Refining a minibinder against Cas2

The target is the CRISPR-associated protein Cas2 from Bacillales.

Target sequence: MNRVAVITVGKTHSGKTTFAKALERQLANAIVVDQDNHAEILKTYYPVLVPKEGANAIKYALTQTIVDHAVDQTDCHVISCNANRNRQGRLKLLDFYRSKGFTTILVNFDMADELLETRIDQSGRDTSILRTVSSFHDVLKRQQAESIDNPGVTPTPDEADYLIHVANEQQVEAAISDIIIIASRGNGS

Starting binder sequence: SLPPDVRAVVDGWRDAAQAALADYGLDDVTVRAQSYLIDADDDLDGVEVPDDAQPEPPNIETLVADPARGVGVPFRSRDGTLWVLQITARR

Co-folded model of the target and the binder:
């Protein structure tokens, strides 16, 4: 029996959470693991356990506890809703799920630059309001240069059993259908 | 037990924090290191994860103001594993 581990790749505003929730509703016996939910619980109910500043260790510990339970104690598919933009970290996560018998599926949200460009264009930004810089273009150029300087951010097909790109909202339903088909074929025992 | 590269980071941060906090009477510094599978470059944390973190003095104001809650410092070891250091202090 092959379970699927769906691993999102993309910036926070790239549509990952919306996609993950839609997939969870349509893929039977799946859970979404999203660190933002865990951070909210910790901030709301256990604020003393959250460090005053910096990285929130207990968030990662709670996330790992939930993943371990889902992997070892259930038959659920897992939808890992994180940025996953660091290649070494992403490969270790994929190796973990593969070692547990999961079929691995990367879903790359490649809408950040297009969305930013659209937001700049649609804002109708009056450049006369920019008193110190033509900063919107400088910001975009910097982000494009960072993408060039960090080639491992974008996953490649050899990293997982499947790689799906989502560049717009119209591609979401097709990606979900593909994942459901993959999950059906992976169920061979 | 900690991998050698992680142990060096832990010891460096503990020593730096002890030195920085000595004048505040906070000389019982604890650094706990744990590894995690989940990538820490989540935008909501807003914390940069250095690949080769050098020990630096901690945020003294934060540690003096709330030594028990302390600070969390992420870094990535040579094999790509995410580590988080929890640094706390007491009198």
């Amino acid at each position: 029996m092959n379970r699927v581990a769906v691993i999102t790749v993309g910036k926070t505003h790239s549509g990952k959470t919306t996609f993950a929730k839609a997939l969870e509703r349509q893929l039977a016996n799946a859970i979404v693991v999203d660190q933002d939910n865990h951070a909210e619980i910790l901030k709301t109910y256990y604020p003393v356990l959250v460090p005053k500043e910096g990285a929130n260790a207990i968030k990662y510990a709670l996330t790992q506890t939930i993943v371990d339970h889902a992997v070892d104690q259930t038959d659920c598919h897992v939808i890992s809703c994180n940025a996953n933009r660091n290649r070494q970290g992403r490969l270790k996560l994929l190796d973990f799920y593969r070692s547990k018998g999961f079929t691995t599926i990367l879903v790359n949200f490649d809408m950040a630059d297009e969305l930013l460009e659209t937001r700049i264009d649609q804002s109708g930004r009056d450049t006369s309001i920019l008193r110190t810089v033509s900063s919107f273009h400088d910001v975009l150029k910097r982000q494009q240069a960072e993408s060039i300087d960090n080639p491992g951010v974008t996953p490649t097909p050899d990293e997982a059993d499947y790689l799906i790109h989502v560049a717009n909202e119209q591609q979401v339903e097709a990606a979900i259908s593909d994942i459901i088909i993959i999950a059906s074929r992976g169920n061979g025992s | 037990s900690l991998p050698p590269d992680v142990r060096a980071v832990v010891d460096g941060w503990r020593d730096a924090a002890q030195a920085a906090l000595a004048d505040y009477g906070l000389d019982d510094v604890t650094v706990r290191a744990q590894s995690y599978l989940i990538d820490a470059d989540d935008d909501l944390d807003g914390v940069e994860v250095p690949d080769d973190a050098q020990p630096e003095p901690p945020n003294i104001e934060t540690l003096v103001a709330d030594p028990a809650r302390g600070v969390g410092v992420p870094f990535r070891s040579r094999d790509g594993t995410l580590w988080v250091l929890q640094i706390t202090a007491r009198r």

All structures and binding outcomes here are computed predictions, and none is measured in an experiment.

What does L37M do to a binder loop residue that rests on target L93 and F96 and hydrogen-bonds through its backbone to Q64?

Result: The mutant is predicted to bind more weakly, so the starting design remains the template, the best design so far. The pose shifts, and methionine trades those contacts for target K92. Branched leucine probably fits the hydrophobic patch better.

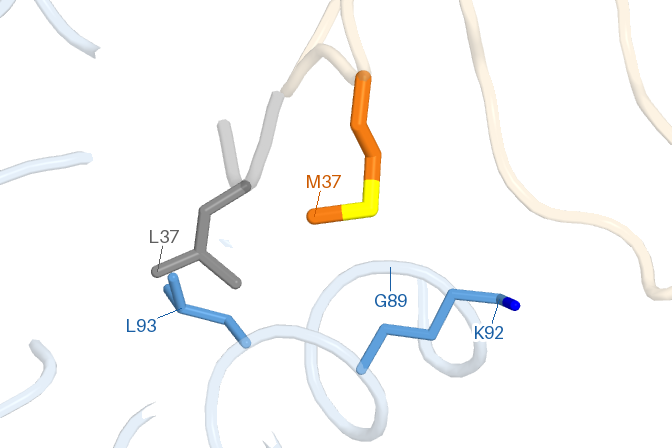
L37M near target G89, K92 and L93, with the old side chain gray, the new one orange and target residues blue. The close-ups each come from a single predicted structure, whose polar contacts are dashed; the text counts only contacts that most of the models share.

Binder D41 hydrogen-bonds to the backbone of target R85 and N86. What follows from the loop replacement D41Y?

Result: Predicted affinity is about unchanged, and the template stays. Tyrosine lies against target N84, perhaps offsetting the hydrogen bonds lost here and at binder D43 and D45.

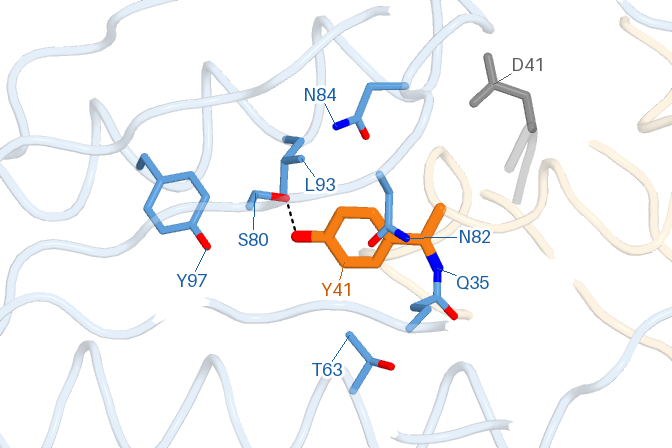
D41Y with target residues including Q35, N82 and N84.

How does R78A fare, shortening a binder loop residue that only grazes target Q88?

Result: Predicted affinity rises, and this mutant becomes the template. Alanine has no lasting target contact, and the contacts do not explain the gain.

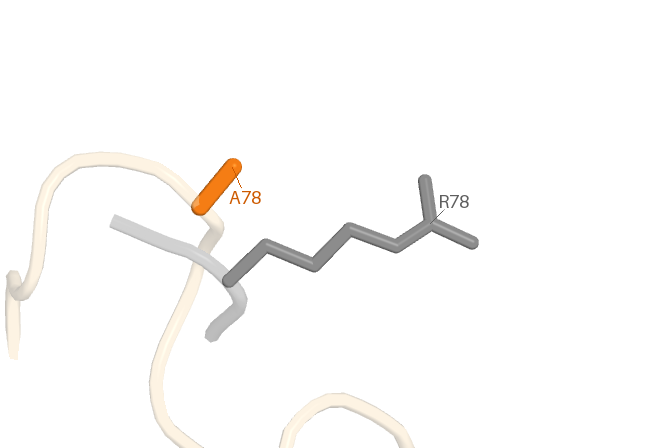
R78A, with no target residue close enough to draw.

In this template, binder loop residue L44 just brushes target Y60. What happens when L44I moves its branch point?

Result: The predicted effect is negative, and the template is unchanged. Isoleucine reaches target I129 and L130, but binder Y36 loses target Y60, and binder L37 loses target Q64 and L93. Those losses may outweigh the new packing.

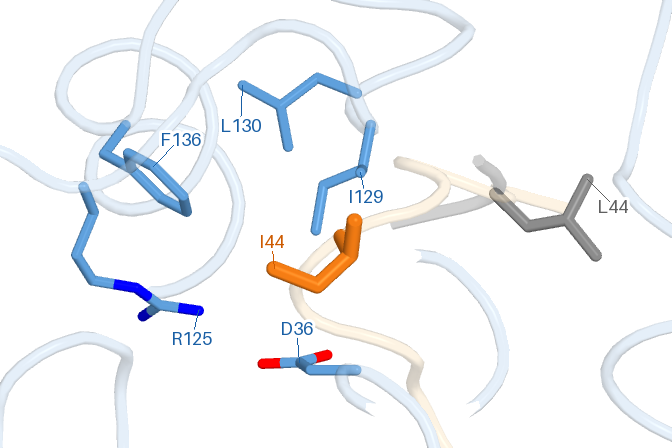
L44I near target D36, I129 and L130.

Binder D45 forms a salt bridge with target R85, binder P58 grazes target E53, and the binder's strand residue G72 pairs backbones with target E53 and A55. What do D45S, P58N and G72R do together?

Result: The mutant is far less likely to bind, by the model, and is discarded. No reliable pose emerges, so no single replacement can be blamed.

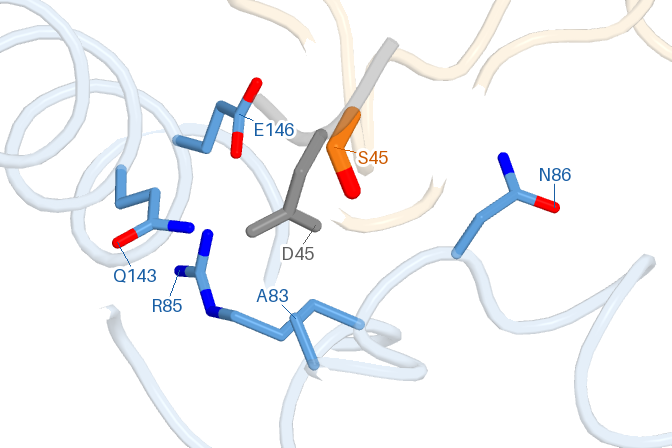
D45S near target A83, R85 and Q143.

What if D45S comes instead with L82F, which enlarges a binder strand residue resting on target Y60?

Result: Predicted affinity falls sharply, again without a dependable pose, and the template stays. Losing the aspartate's charge is a plausible shared cause, but D45S is never tested alone.

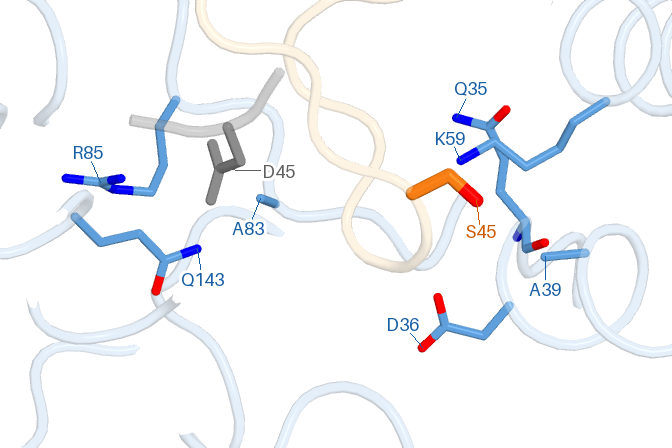
D45S with target residues including K59, R85 and Q143.

Binder loop residue D43 skims target K59, R131, T132 and R142. What does lengthening it with D43E do?

Result: Predicted binding is about the same, and the template stands. Glutamate hydrogen-bonds to target T12 and forms salt bridges with K16 and R125, but repulsion from target D36 may cancel the benefit.

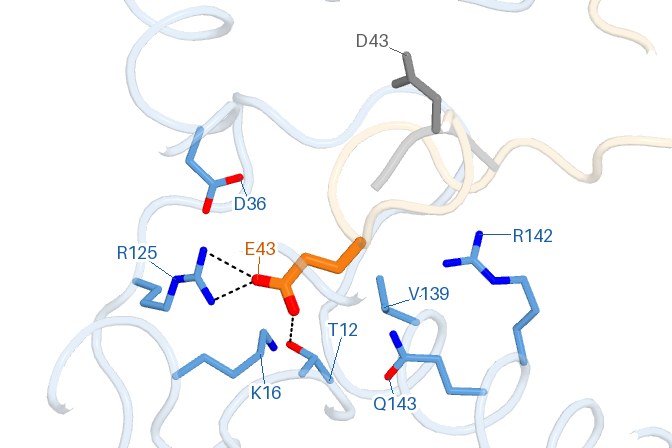
D43E near target T12, K16, D36 and R125.

How does the binder fare with D43E and L44I together, at these two loosely engaged positions?

Result: It is predicted to bind more tightly, and both replacements enter the template. E43 engages target T12, R125 and F136. I44 nestles against target D36, A39, E40 and I129, with backbone hydrogen bonds to D36 and R131. Since neither helps alone, they probably seat the loop cooperatively.

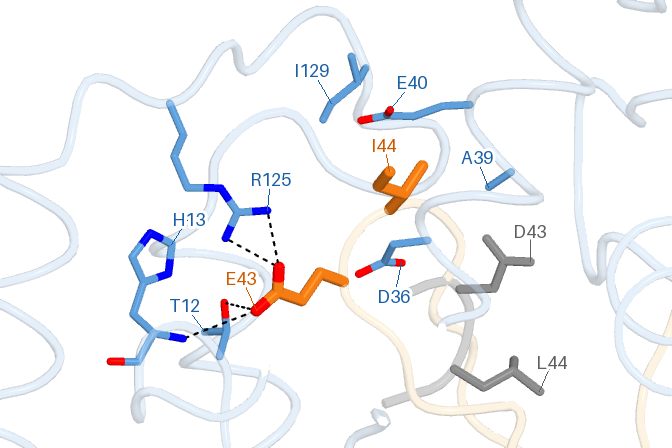
D43E and L44I near target T12, D36, R125 and I129.

Binder I38 touches target Q35, Y60, T63 and Q64, while the binder's helical Y24 and A65 have no steady target partners. What comes of Y24R, I38A and A65E?

Result: The predicted effect is positive, and all three are carried forward. A38 keeps only target Y60, and E65 forms a salt bridge with target K52 as binder D66 loses one. The new charge or a roomier loop could help, but neither is isolated.

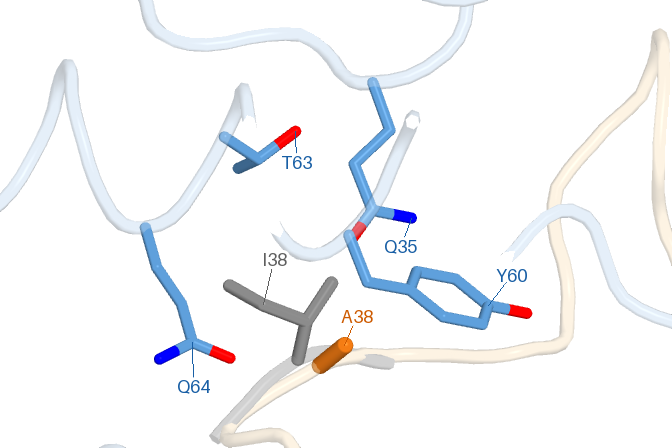
I38A near target Q35, Y60, T63 and Q64.

Binder D39 hydrogen-bonds to target Q35, A83 and N84, binder G70 to target K52, and binder T81 to target K92. How do D39T, G70I and T81D fare?

Result: The mutant is predicted to bind far worse and is dropped. I70 adds packing with target L49 and P51, and D81 pairs with target K92. However, T39 loses its hydrogen bonds and binder L37 leaves target L93 and F96, probably costing more.

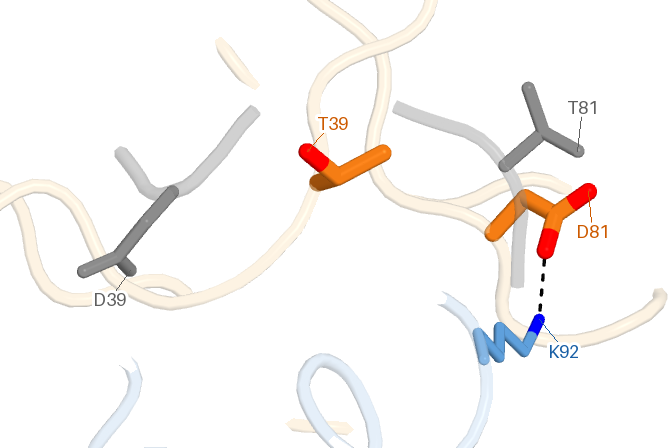
D39T and T81D, with target K92.

Binder loop residue D42 hydrogen-bonds to target Q35 and R142 and forms a salt bridge with K59. What does D42I do?

Result: Predicted affinity falls steeply, so D42 stays. The pose shifts, and isoleucine merely brushes target Y60. A hydrocarbon side chain apparently cannot satisfy this polar site.

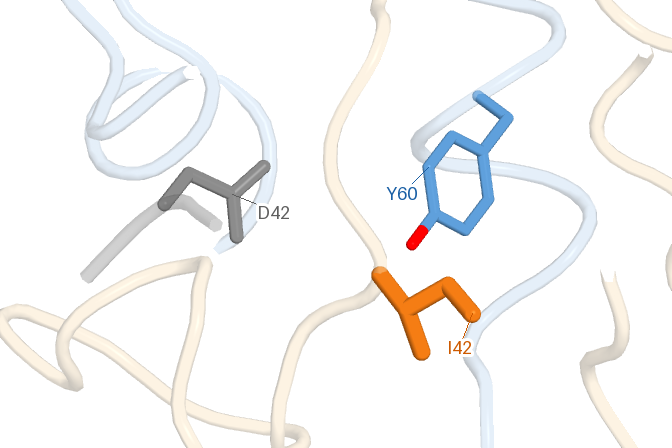
D42I with target Y60.

What about D39N, G72S and Q86R? These alter binder D39 beside target A83 and N84, the binder's backbone-paired G72, and its strand residue Q86, which grazes target P51.

Result: The predicted effect is strongly negative, and none is kept. S72 still bonds to target E53 and A55, and R86 reaches target L49, P51 and A57. But N39 abandons aspartate's partners and binder L37 loses target L93 and F96, suggesting an unseated loop.

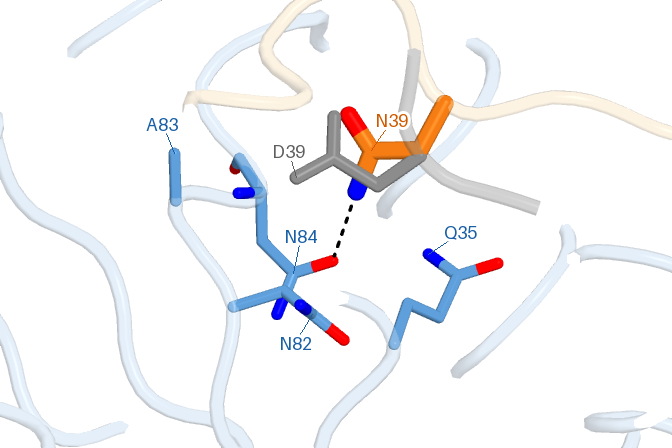
D39N near target Q35, N82, A83 and N84.

At the same three binder positions, what happens with D39N, G72S and Q86Y?

Result: This mutant is predicted to bind much more weakly than the template, which stays. Y86 lies against target P51, A57 and I58, while N39 bonds to target Q64. The shared D39N and G72S are the likelier culprits, though their effects cannot be separated.

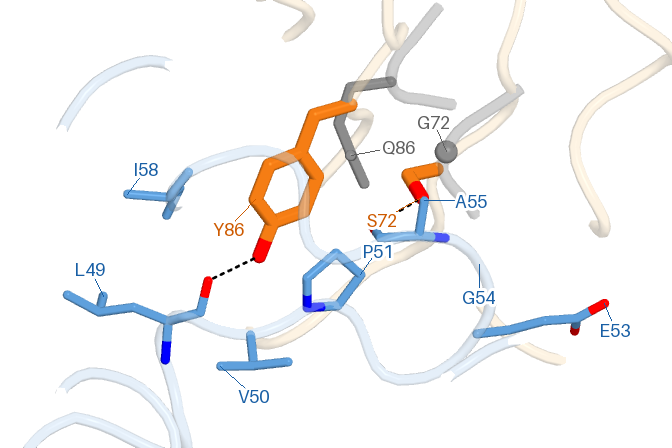
G72S and Q86Y near target P51, E53, A55 and I58.

In the binder loop, A40 brushes target Y60, E43 pairs with target R125, and D45 pairs with target K59 and R131. What do A40K, E43D and D45L bring?

Result: By the model, the mutant is much less likely to bind, and it is set aside. K40 gains no contact, D43 switches to target K16, and L45 only skims target K59. The lost salt bridges probably contribute.

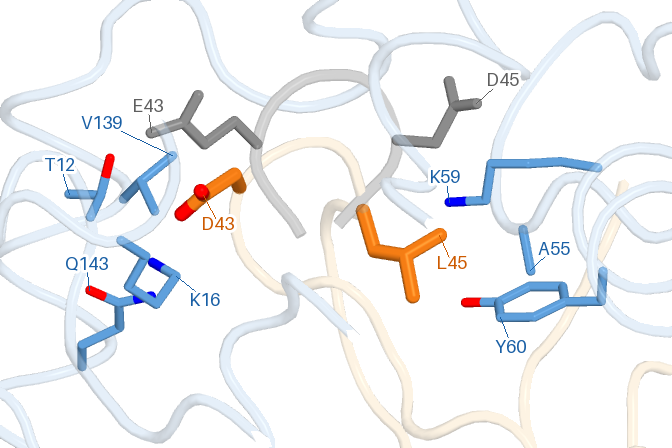
E43D and D45L near target T12, K16 and K59.

Binder L37 rests on target K92, L93 and F96, binder A40 grazes target Y60, and binder D66 touches target K52. How do L37T, A40L and D66K fare?

Result: Predicted binding is far worse, and the template holds. T37 retains target L93 and F96 and L40 meets target Y60, but K66 loses contact. A less hydrophobic residue 37 or repulsion from target K52 could be responsible.

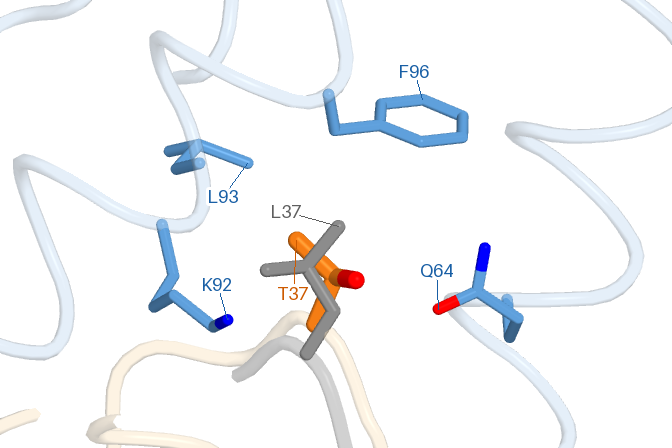
L37T near target Q64, K92, L93 and F96.

Binder strand residue Y36 lies against target A57, Y60, A61 and Q64, and the backbone of binder G46 bonds to target T132 and R142. What follows from Y36F and G46V?

Result: Predicted affinity falls greatly, and neither is adopted. F36 loses target Q64, while V46 trades its hydrogen bond to target R142 for packing there and on V139. The tyrosine hydroxyl or glycine's flexibility may matter.

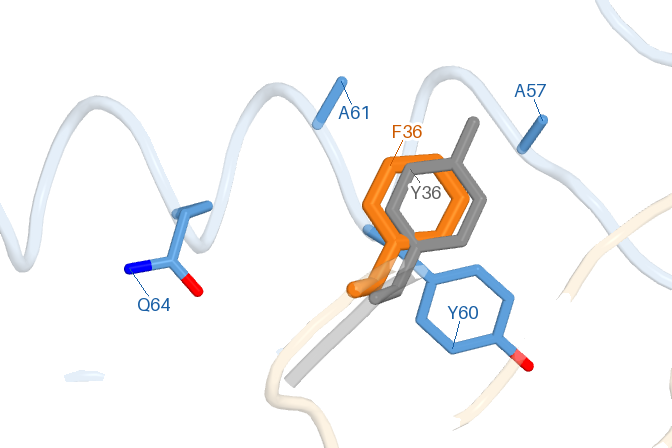
Y36F near target A57, Y60, A61 and Q64.

What do W13S and A17L do in the binder's first helix, where neither old residue steadily contacts the target?

Result: The mutant is predicted to bind better and becomes the template. Neither new residue engages the target, so the contacts offer no explanation, though the binder's own packing may change.

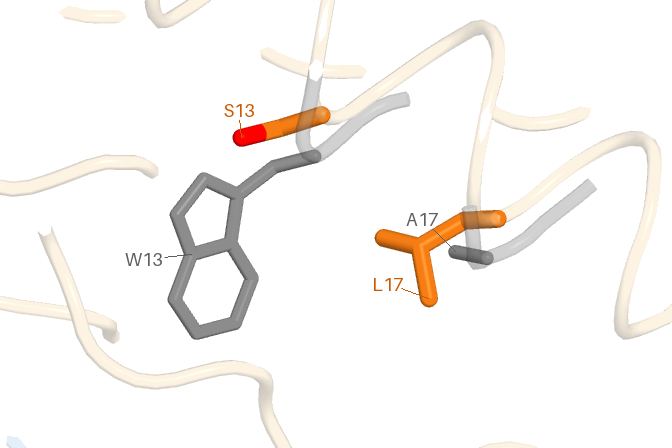
W13S and A17L, with no target residue close enough to draw.

This template is the overall best, predicted to bind far better than the start, with a confidently modelled interface. It carries W13S, A17L, Y24R, I38A, D43E, L44I, A65E and R78A.

Final binder sequence: SLPPDVRAVVDGSRDALQAALADRGLDDVTVRAQSYLADADDEIDGVEVPDDAQPEPPNIETLVEDPARGVGVPFRSADGTLWVLQITARR

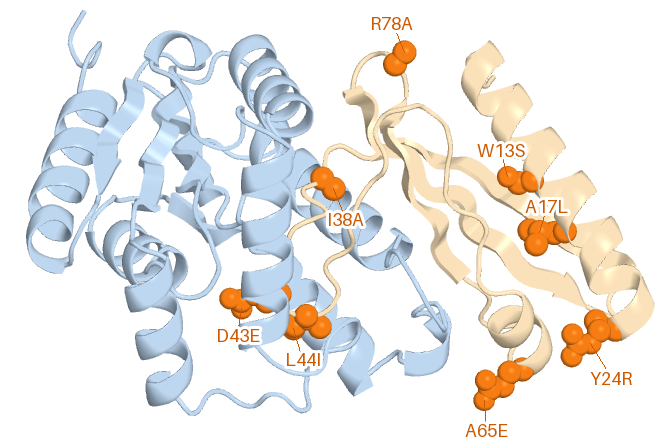
The final complex, with the target pale blue, the binder pale orange and changed side chains as orange spheres.

The predictions favor an acidic binder loop with hydrophobic anchors. Binder D39 bonds to the target backbone at A83 and N84. Binder D41, D42, E43 and D45 meet the basic target residues K59, R85, R125, R131 and R142, although position 41 tolerates tyrosine in the starting design. E43 is favored together with I44, which rests on target A39 and I129. The binder's aromatic Y36 covers target A57, Y60 and A61, and its L37 covers target L93 and F96. Binder glycines 46, 70 and 72 supply backbone hydrogen bonds.

The predictions disfavor methionine at binder position 37 and isoleucine at 42. They also argue against removing the acids at 39 and 45 or enlarging those glycines, though that evidence comes only from combined replacements. Extra contacts appear to be a poor trade when they pull Y36, L37 or the acidic loop away from their target partners.